# Side-chain choices for a minibinder against an HxlR-type helix-turn-helix protein

The target, an HTH hxlR-type domain-containing protein from the Terrabacteria group: MVEFLCGLDAAVAVVGGKWKPLILWALSVEPRRTGELRRELSGVSEKVLTQQLRELERDGVVHREIHQQVPPKVVYRLTRKGAALDRALRPLGEWGEEHMDAIREVRA

The starting 73-residue minibinder: SRPKRYTKRERARYRRQAAALRRAGRMSDDDFDAFVIFYVFLQLAEDEGEEPEDENLRVFGEAADYIDMLLAQ

This is the structural model for those sequences.
């Protein structure tokens, strides 16, 4: 019952917000435990991170691996779809790098 | 078999115990963070009025058992 105006609308529905693109970026480097993600993503709360990861998993962008051991170990990684989405985000990140000082200045 | 269910009060107790163990250096940051994820998953299900996923219940229980083991030392 969800309708999208275009592919960009669908992509934004998946990665919209501050944290989801940054989660994809962190996972593009290597699979991560949740604590590693929190340390990479300064300022994200445990609740927010967990909710973001749940949504990304439901969208098929990340996969949660639970290693059966004592204590349990949980690792997140990109799916094939998630890796493709991360690659699609790289030009956006490059634009951000080029312009972030100016953006910061305007929003100060 | 069906995973054990935990009341909100029981989950909160484990969270406090895990935090204390971490502060004491008896539980690593990684193990604490892994526990917290499942604590939050169960809290979100309750807040949203949804049934918790069996996998989240099972893994929470495994982490809770580990916390109990540490406390028994």
């Amino acid at each position: 019952m969800v309708e999208f105006l275009c592919g960009l609308d669908a992509a934004v529905a998946v990665v919209g917000g501050k944290w989801k693109p940054l989660i994809l970026w962190a996972l593009s480097v290597e699979p991560r435990r949740t604590g590693e993600l929190r340390r990479e993503l300064s300022g994200v709360s445990e609740k927010v991170l967990t909710q973001q990861l749940r949504e990304l998993e439901r969208d098929g962008v990340v996969h949660r691996e639970i290693h059966q051991q004592v204590p349990p170990k949980v690792v997140y990684r990109l799916t094939r779809k998630g890796a493709a989405l991360d690659r699609a985000l790289r030009p956006l990140g490059e634009w951000g790098e080029e312009h972030m000082d100016a953006i910061r200045e305007v929003r100060a | 078999s069906r995973p054990k269910r935990y009341t909100k009060r029981e989950r909160a107790r484990y969270r406090r115990q895990a935090a204390a163990l971490r502060r004491a250096g008896r539980m690593s940051d990684d193990d604490f963070d892994a526990f917290v994820i499942f604590y939050v998953f169960l809290q979100l299900a309750e807040d949203e009025g949804e049934e918790p996923e069996d996998e989240n219940l099972r893994v929470f229980g495994e982490a809770a058992d580990y916390i109990d083991m540490l406390l028994a030392q």

The site combines a helical face of the target, carrying Glu46, Lys47, Thr50, Gln51 and Arg54, with strands that present Arg64, Ile66, Val74 and Tyr76. Target loops add Arg33, Pro71 and Pro72. The binder meets this surface mainly through helices 2 and 3.

Every structure and binding verdict here comes from computation, with no experimental measurement behind it. Each round makes one mutation in the baseline, meaning the best design so far. Residues belong to the binder unless labelled as the target's.

## Round 1: Asp47Glu

Asp47Glu, in helix 2, is predicted to boost binding. The aspartate has no stable partner, whereas the glutamate forms a salt bridge with target Lys47. The charge is unchanged, so the extra methylene probably supplies the necessary reach. Leu44 also comes against target Lys47, while Asp33 loses touch with target Gly35. Glu47 joins the baseline.

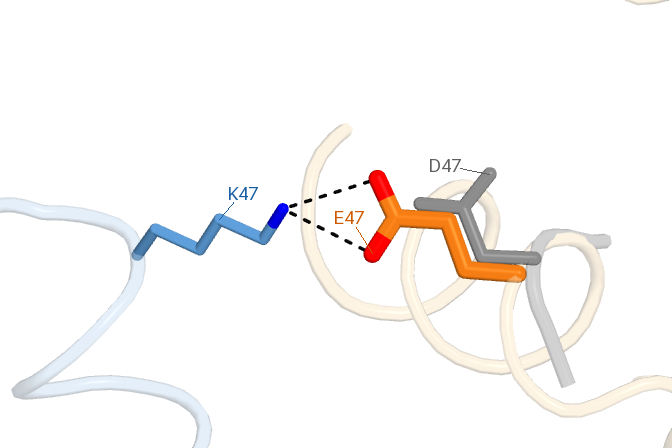
Asp47Glu beside target Lys47, with the old side chain gray, the new one orange and the target's residues blue. Only one of the repeated predictions is pictured each time, with dashes for its possible hydrogen bonds; the discussion ignores those that don't recur across predictions.

## Round 2: Glu47Trp

With Glu47Trp, the design is predicted to bind far worse. Tryptophan lies against target Lys47 but cannot replace the salt bridge, and Leu44 loses its contact with that lysine. Taken with round 1, this suggests that the position needs both length and negative charge. Glu47 stays.

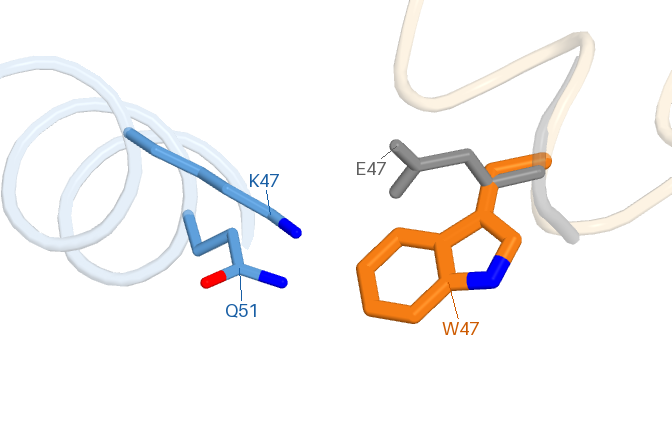
Glu47Trp with target Lys47 and Gln51.

## Round 3: Glu48Arg

Glu48Arg, one step along helix 2, is a much poorer predicted binder and is dropped. Glu48 forms a salt bridge with target Arg54, so the mutation would set two positive charges near each other. Repulsion is a reasonable inference, though the mutant complex is too uncertain for its contacts to be read.

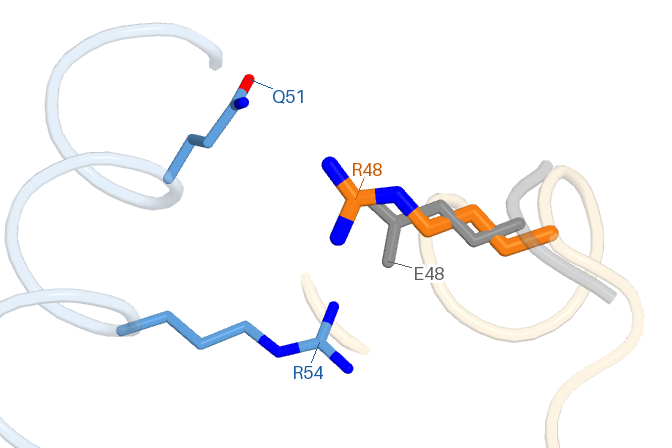
Glu48Arg shown with target Gln51 and Arg54.

## Round 4: Asp30Trp

Asp30Trp is predicted to diminish binding sharply. At the other end of helix 2, Asp30 rests against target Arg33 and pairs with its charge. Tryptophan spreads across target Arg33, Glu36 and Arg39, but the salt bridge disappears, as does the contact between Ile37 and target Tyr76. Broader coverage seems a poor trade for charge pairing on such a polar patch, and the baseline keeps Asp30.

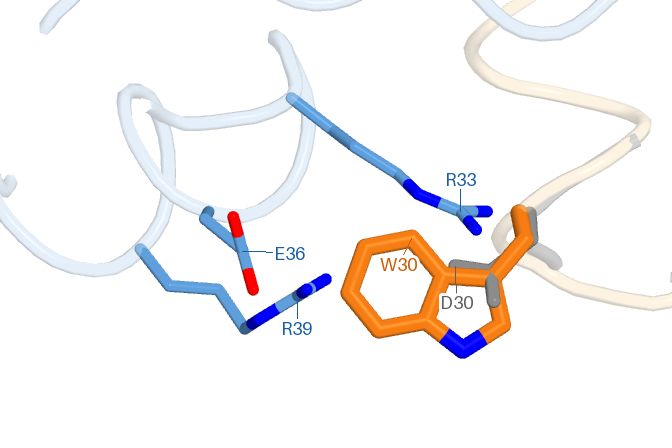
Asp30Trp near target Arg33, Glu36 and Arg39.

## Round 5: Gln43His

The Gln43His variant is expected to be a weaker binder, so Gln43 remains. Either side chain at this helix 2 position only grazes target Lys47. The visible difference is next door, where Leu44 no longer touches that lysine, so the ring's cost may be indirect.

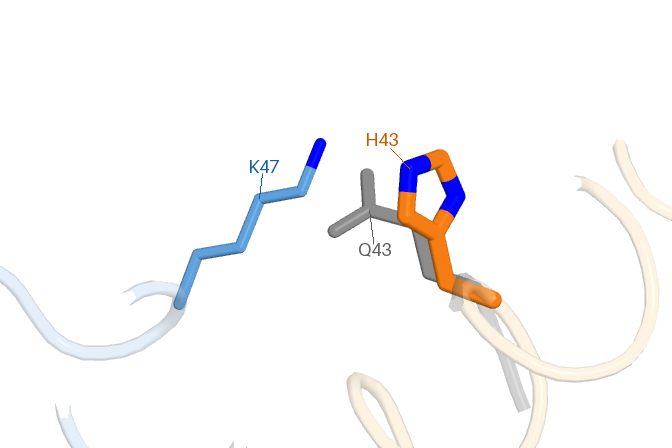
Gln43His alongside target Lys47.

## Round 6: Leu44Met

Leu44Met is inferior by the score and is set aside. Leucine projects from helix 2 among target Lys47, Gln51 and Arg54, whose carbon stems offer nonpolar surface. Methionine keeps the latter two contacts but loses the lysine. A branched side chain may fill this space better than a flexible, linear one.

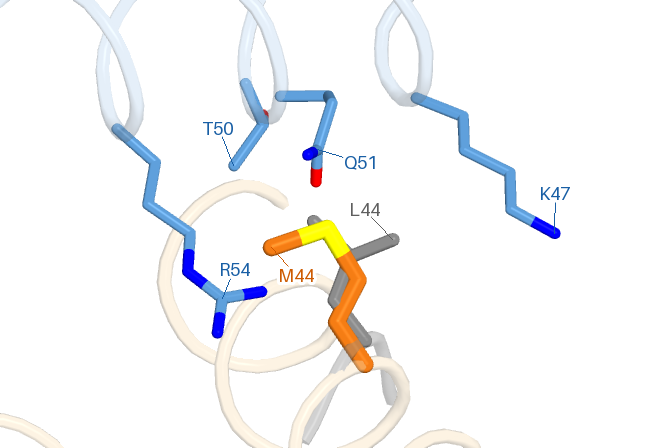
Leu44Met among target Lys47, Thr50, Gln51 and Arg54.

## Round 7: Phe41Ile

Phe41Ile, in the middle of helix 2, gives a better predicted binder and becomes the baseline. Phenylalanine touches target Thr50, Arg54 and Arg64, while isoleucine reaches only the threonine. Ile37 also loses target Tyr76, and Leu44 loses target Arg54. In exchange, Glu50 in the binder's loop gains a salt bridge with target Arg54. Removing the bulky ring plausibly frees that arginine for a more valuable interaction.

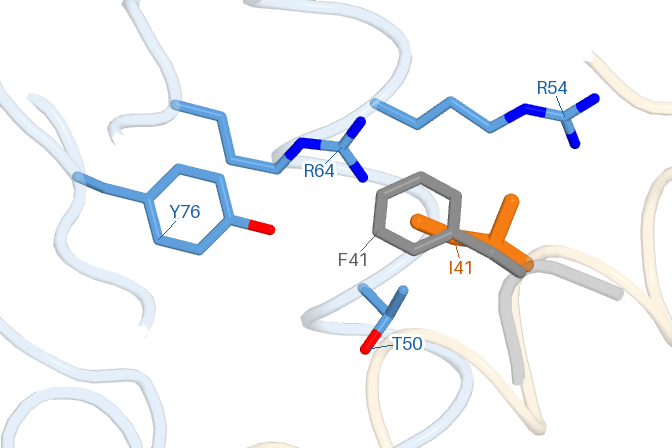
Phe41Ile with target Thr50, Arg54, Arg64 and Tyr76.

## Round 8: Asn56Arg

Asn56Arg, in helix 3, is predicted to bind much worse. Asn56 hydrogen-bonds to target Arg64, and a longer, positive side chain could crowd or repel that partner. The mutant cannot be placed reliably on the target, so this explanation is tentative. Asn56 is retained.

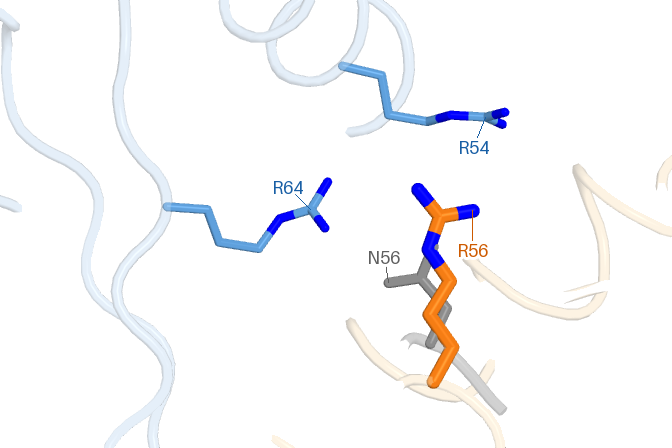
Asn56Arg shown with target Arg54 and Arg64.

## Round 9: Ile37Leu

Ile37Leu is superior by the score and is carried forward. From helix 2, isoleucine contacts target Thr34 and Val74; leucine keeps both and adds target Thr50 and Tyr76. These side chains are isomers, so shape probably matters here, with branching farther from the backbone fitting the patch better.

The neighbours adjust too. Asp33 regains target Gly35, Leu44 regains target Arg54, Phe38 trades target Ile66 for target Arg64, and Ile41 loses target Thr50.

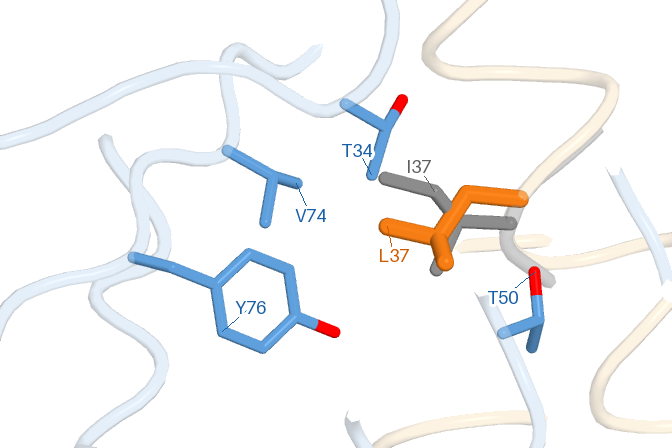
Ile37Leu amid target Thr34, Thr50, Val74 and Tyr76.

## Round 10: Arg15Gly

In helix 1, Arg15Gly is predicted to diminish binding. Arg15 only brushes target Glu46 in this baseline, although the two form a salt bridge in the starting model. Glycine makes no lasting contact. Lost electrostatic attraction could explain the result, as could glycine's tendency to destabilize helices. Arg15 stays.

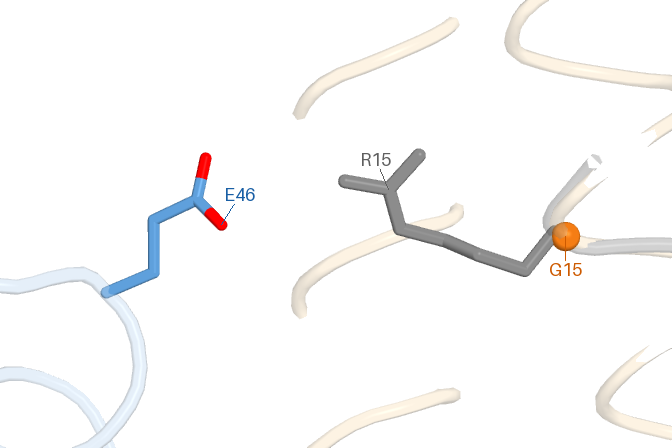
Arg15Gly and target Glu46.

## Round 11: Tyr66Met

Tyr66Met makes a poorer predicted binder and is not kept. Tyr66, in helix 3, lies against target Pro71. Methionine touches both target Val70 and Pro71, and Phe38 recovers target Ile66, but Glu62 loses target Pro72. Aromatic rings often stack well with proline, which may make tyrosine's contact the more useful one.

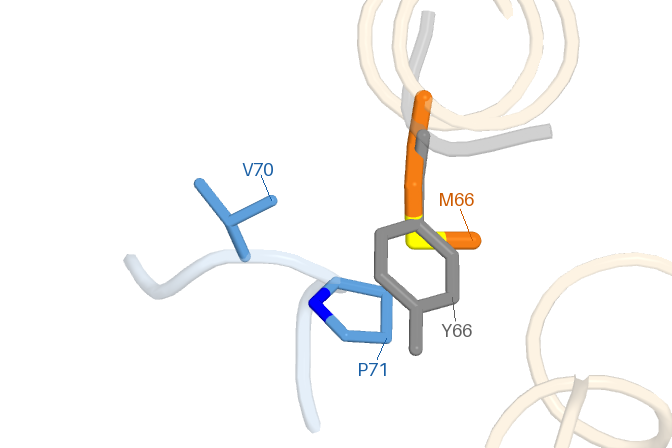
Tyr66Met beside target Val70 and Pro71.

## Round 12: Val40Asn

With Val40Asn, the design is expected to be a stronger binder, and it becomes the baseline. Both side chains sit against target Lys47 and Thr50 from helix 2, so the contacts do not explain the gain. An amide might suit these polar surroundings, but no new hydrogen bond appears.

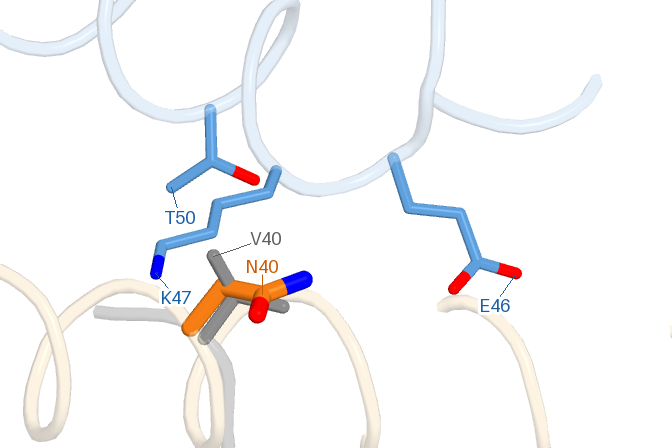
Val40Asn near target Glu46, Lys47 and Thr50.

## Round 13: Asp31Leu

Asp31Leu is far inferior by the score, leaving Asp31 in place. Both residues touch target Pro71, and the contacts offer no reason for so large a drop. Aspartate often stabilizes the beginning of a helix, so its position early in helix 2 might matter.

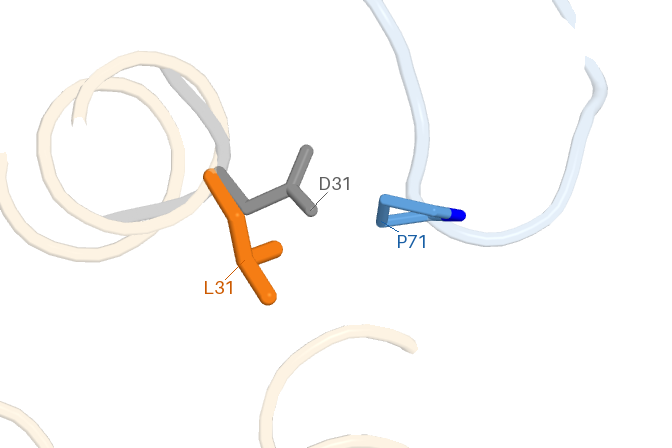
Asp31Leu next to target Pro71.

## Round 14: Glu55Ile

Glu55Ile, in helix 3, leaves predicted binding about the same. Isoleucine preserves the contact with target Ile66 but gives up the salt bridge to target Arg64, and Phe38 also loses that arginine. This charge pair apparently adds little overall. With no gain, the baseline keeps Glu55.

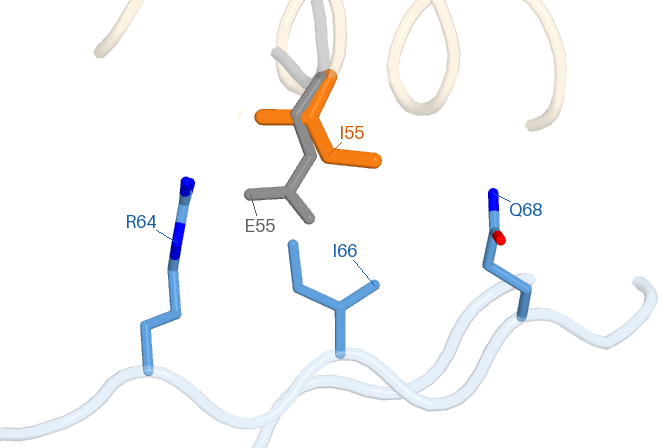
Glu55Ile with target Arg64, Ile66 and Gln68.

## Round 15: Ala45Asp

Ala45Asp is essentially level with the baseline by the score and is not adopted. Alanine, in helix 2, scarcely reaches target Arg54. Aspartate forms a salt bridge with it, and Ile41 gains a backbone hydrogen bond to the same arginine. With Glu48 and Glu50 already nearby, another acid may only just repay the cost of shedding its water.

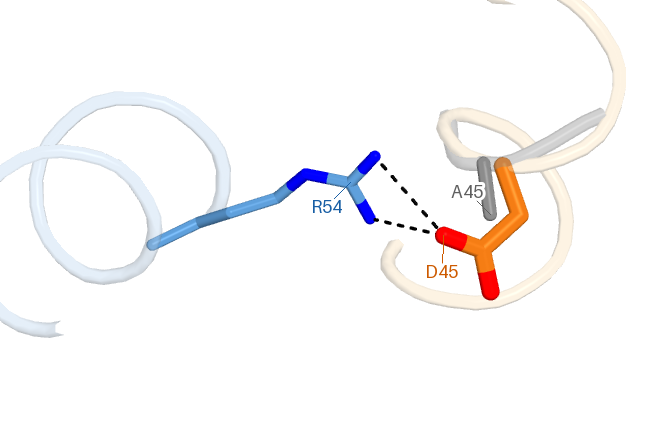
Ala45Asp beside target Arg54.

## Round 16: Glu55Gln

The Glu55Gln variant is predicted to bind about as well as the baseline, which stays unchanged. Glutamine keeps glutamate's approximate shape and its contact with target Ile66, but loses the salt bridge to target Arg64. As in round 14, the charge seems dispensable.

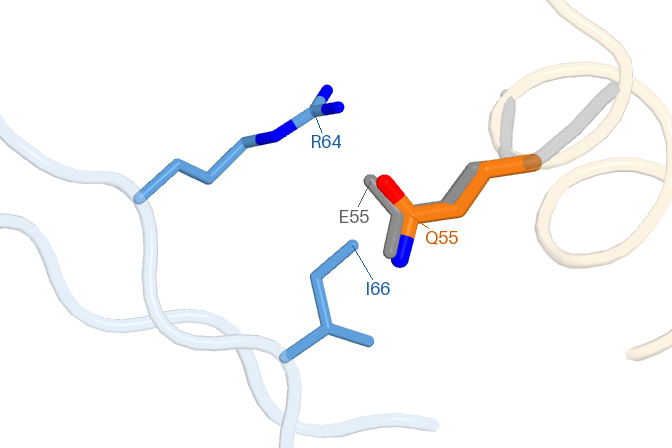
Glu55Gln near target Arg64 and Ile66.

## Round 17: Phe32Ala

Phe32Ala makes no appreciable difference to predicted binding. Phe32, in helix 2, has only a glancing contact with target Glu46, and alanine has no consistent partner. The ring probably contributes little to the interface, but removing it brings no benefit, so it stays.

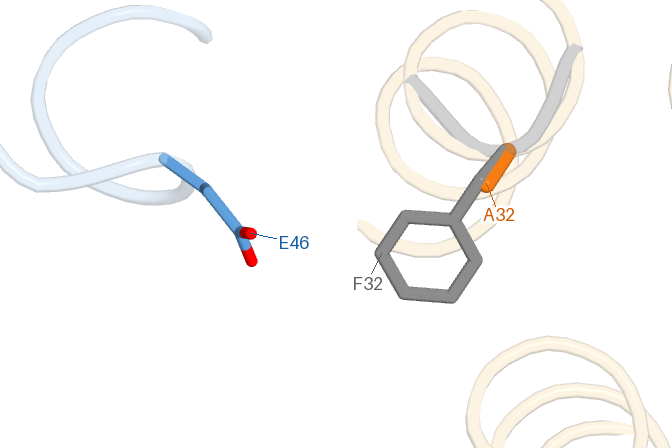
Phe32Ala and target Glu46.

## What this target wants from a binder

The best design overall carries Ile37Leu, Val40Asn, Phe41Ile and Asp47Glu: SRPKRYTKRERARYRRQAAALRRAGRMSDDDFDAFVLFYNILQLAEEEGEEPEDENLRVFGEAADYIDMLLAQ

It is predicted to bind far better than the start, and its interface is modelled with confidence.

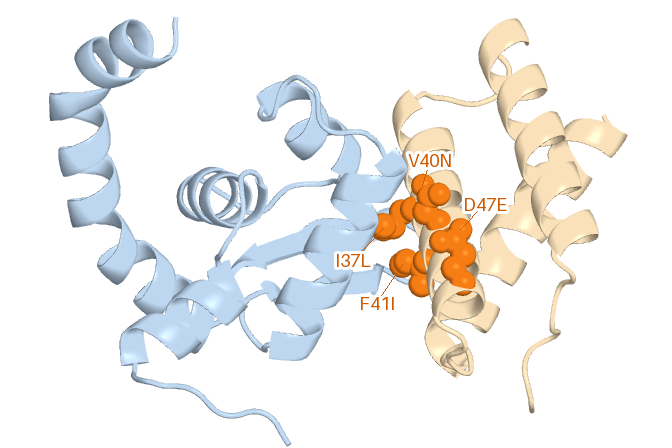
The final complex, with the target pale blue, the binder pale orange and the side chains that differ from the start as orange spheres.

The predictions favor acids on helix 2 facing the target's basic residues: Asp30 for target Arg33, the longer Glu47 for target Lys47, and Glu48, joined by loop residue Glu50, for target Arg54 and Arg58. Between them, they favor medium-sized, branched hydrophobic side chains. Leu37 covers the patch around target Val74 and Tyr76, while Ile41 and Leu44 lie along the target helix bearing Arg54. Polar asparagine is preferred to valine at position 40, and aspartate to leucine at 31.

Beyond helix 2, the models favor Asn56 as a neutral hydrogen-bond partner for target Arg64, aromatic Tyr66 against target Pro71, and Arg15 near target Glu46. Positions 32, 45 and 55 tolerate the substitutions tried, so a salt bridge gained or lost need not change the ranking.

The predictions argue most strongly against arginine at 48 or 56, opposite the target's own arginines, and against hydrophobic replacements for the acids at 30, 31 and 47. They also disfavor, less severely, methionine at 44 or 66, histidine at 43 and glycine at 15.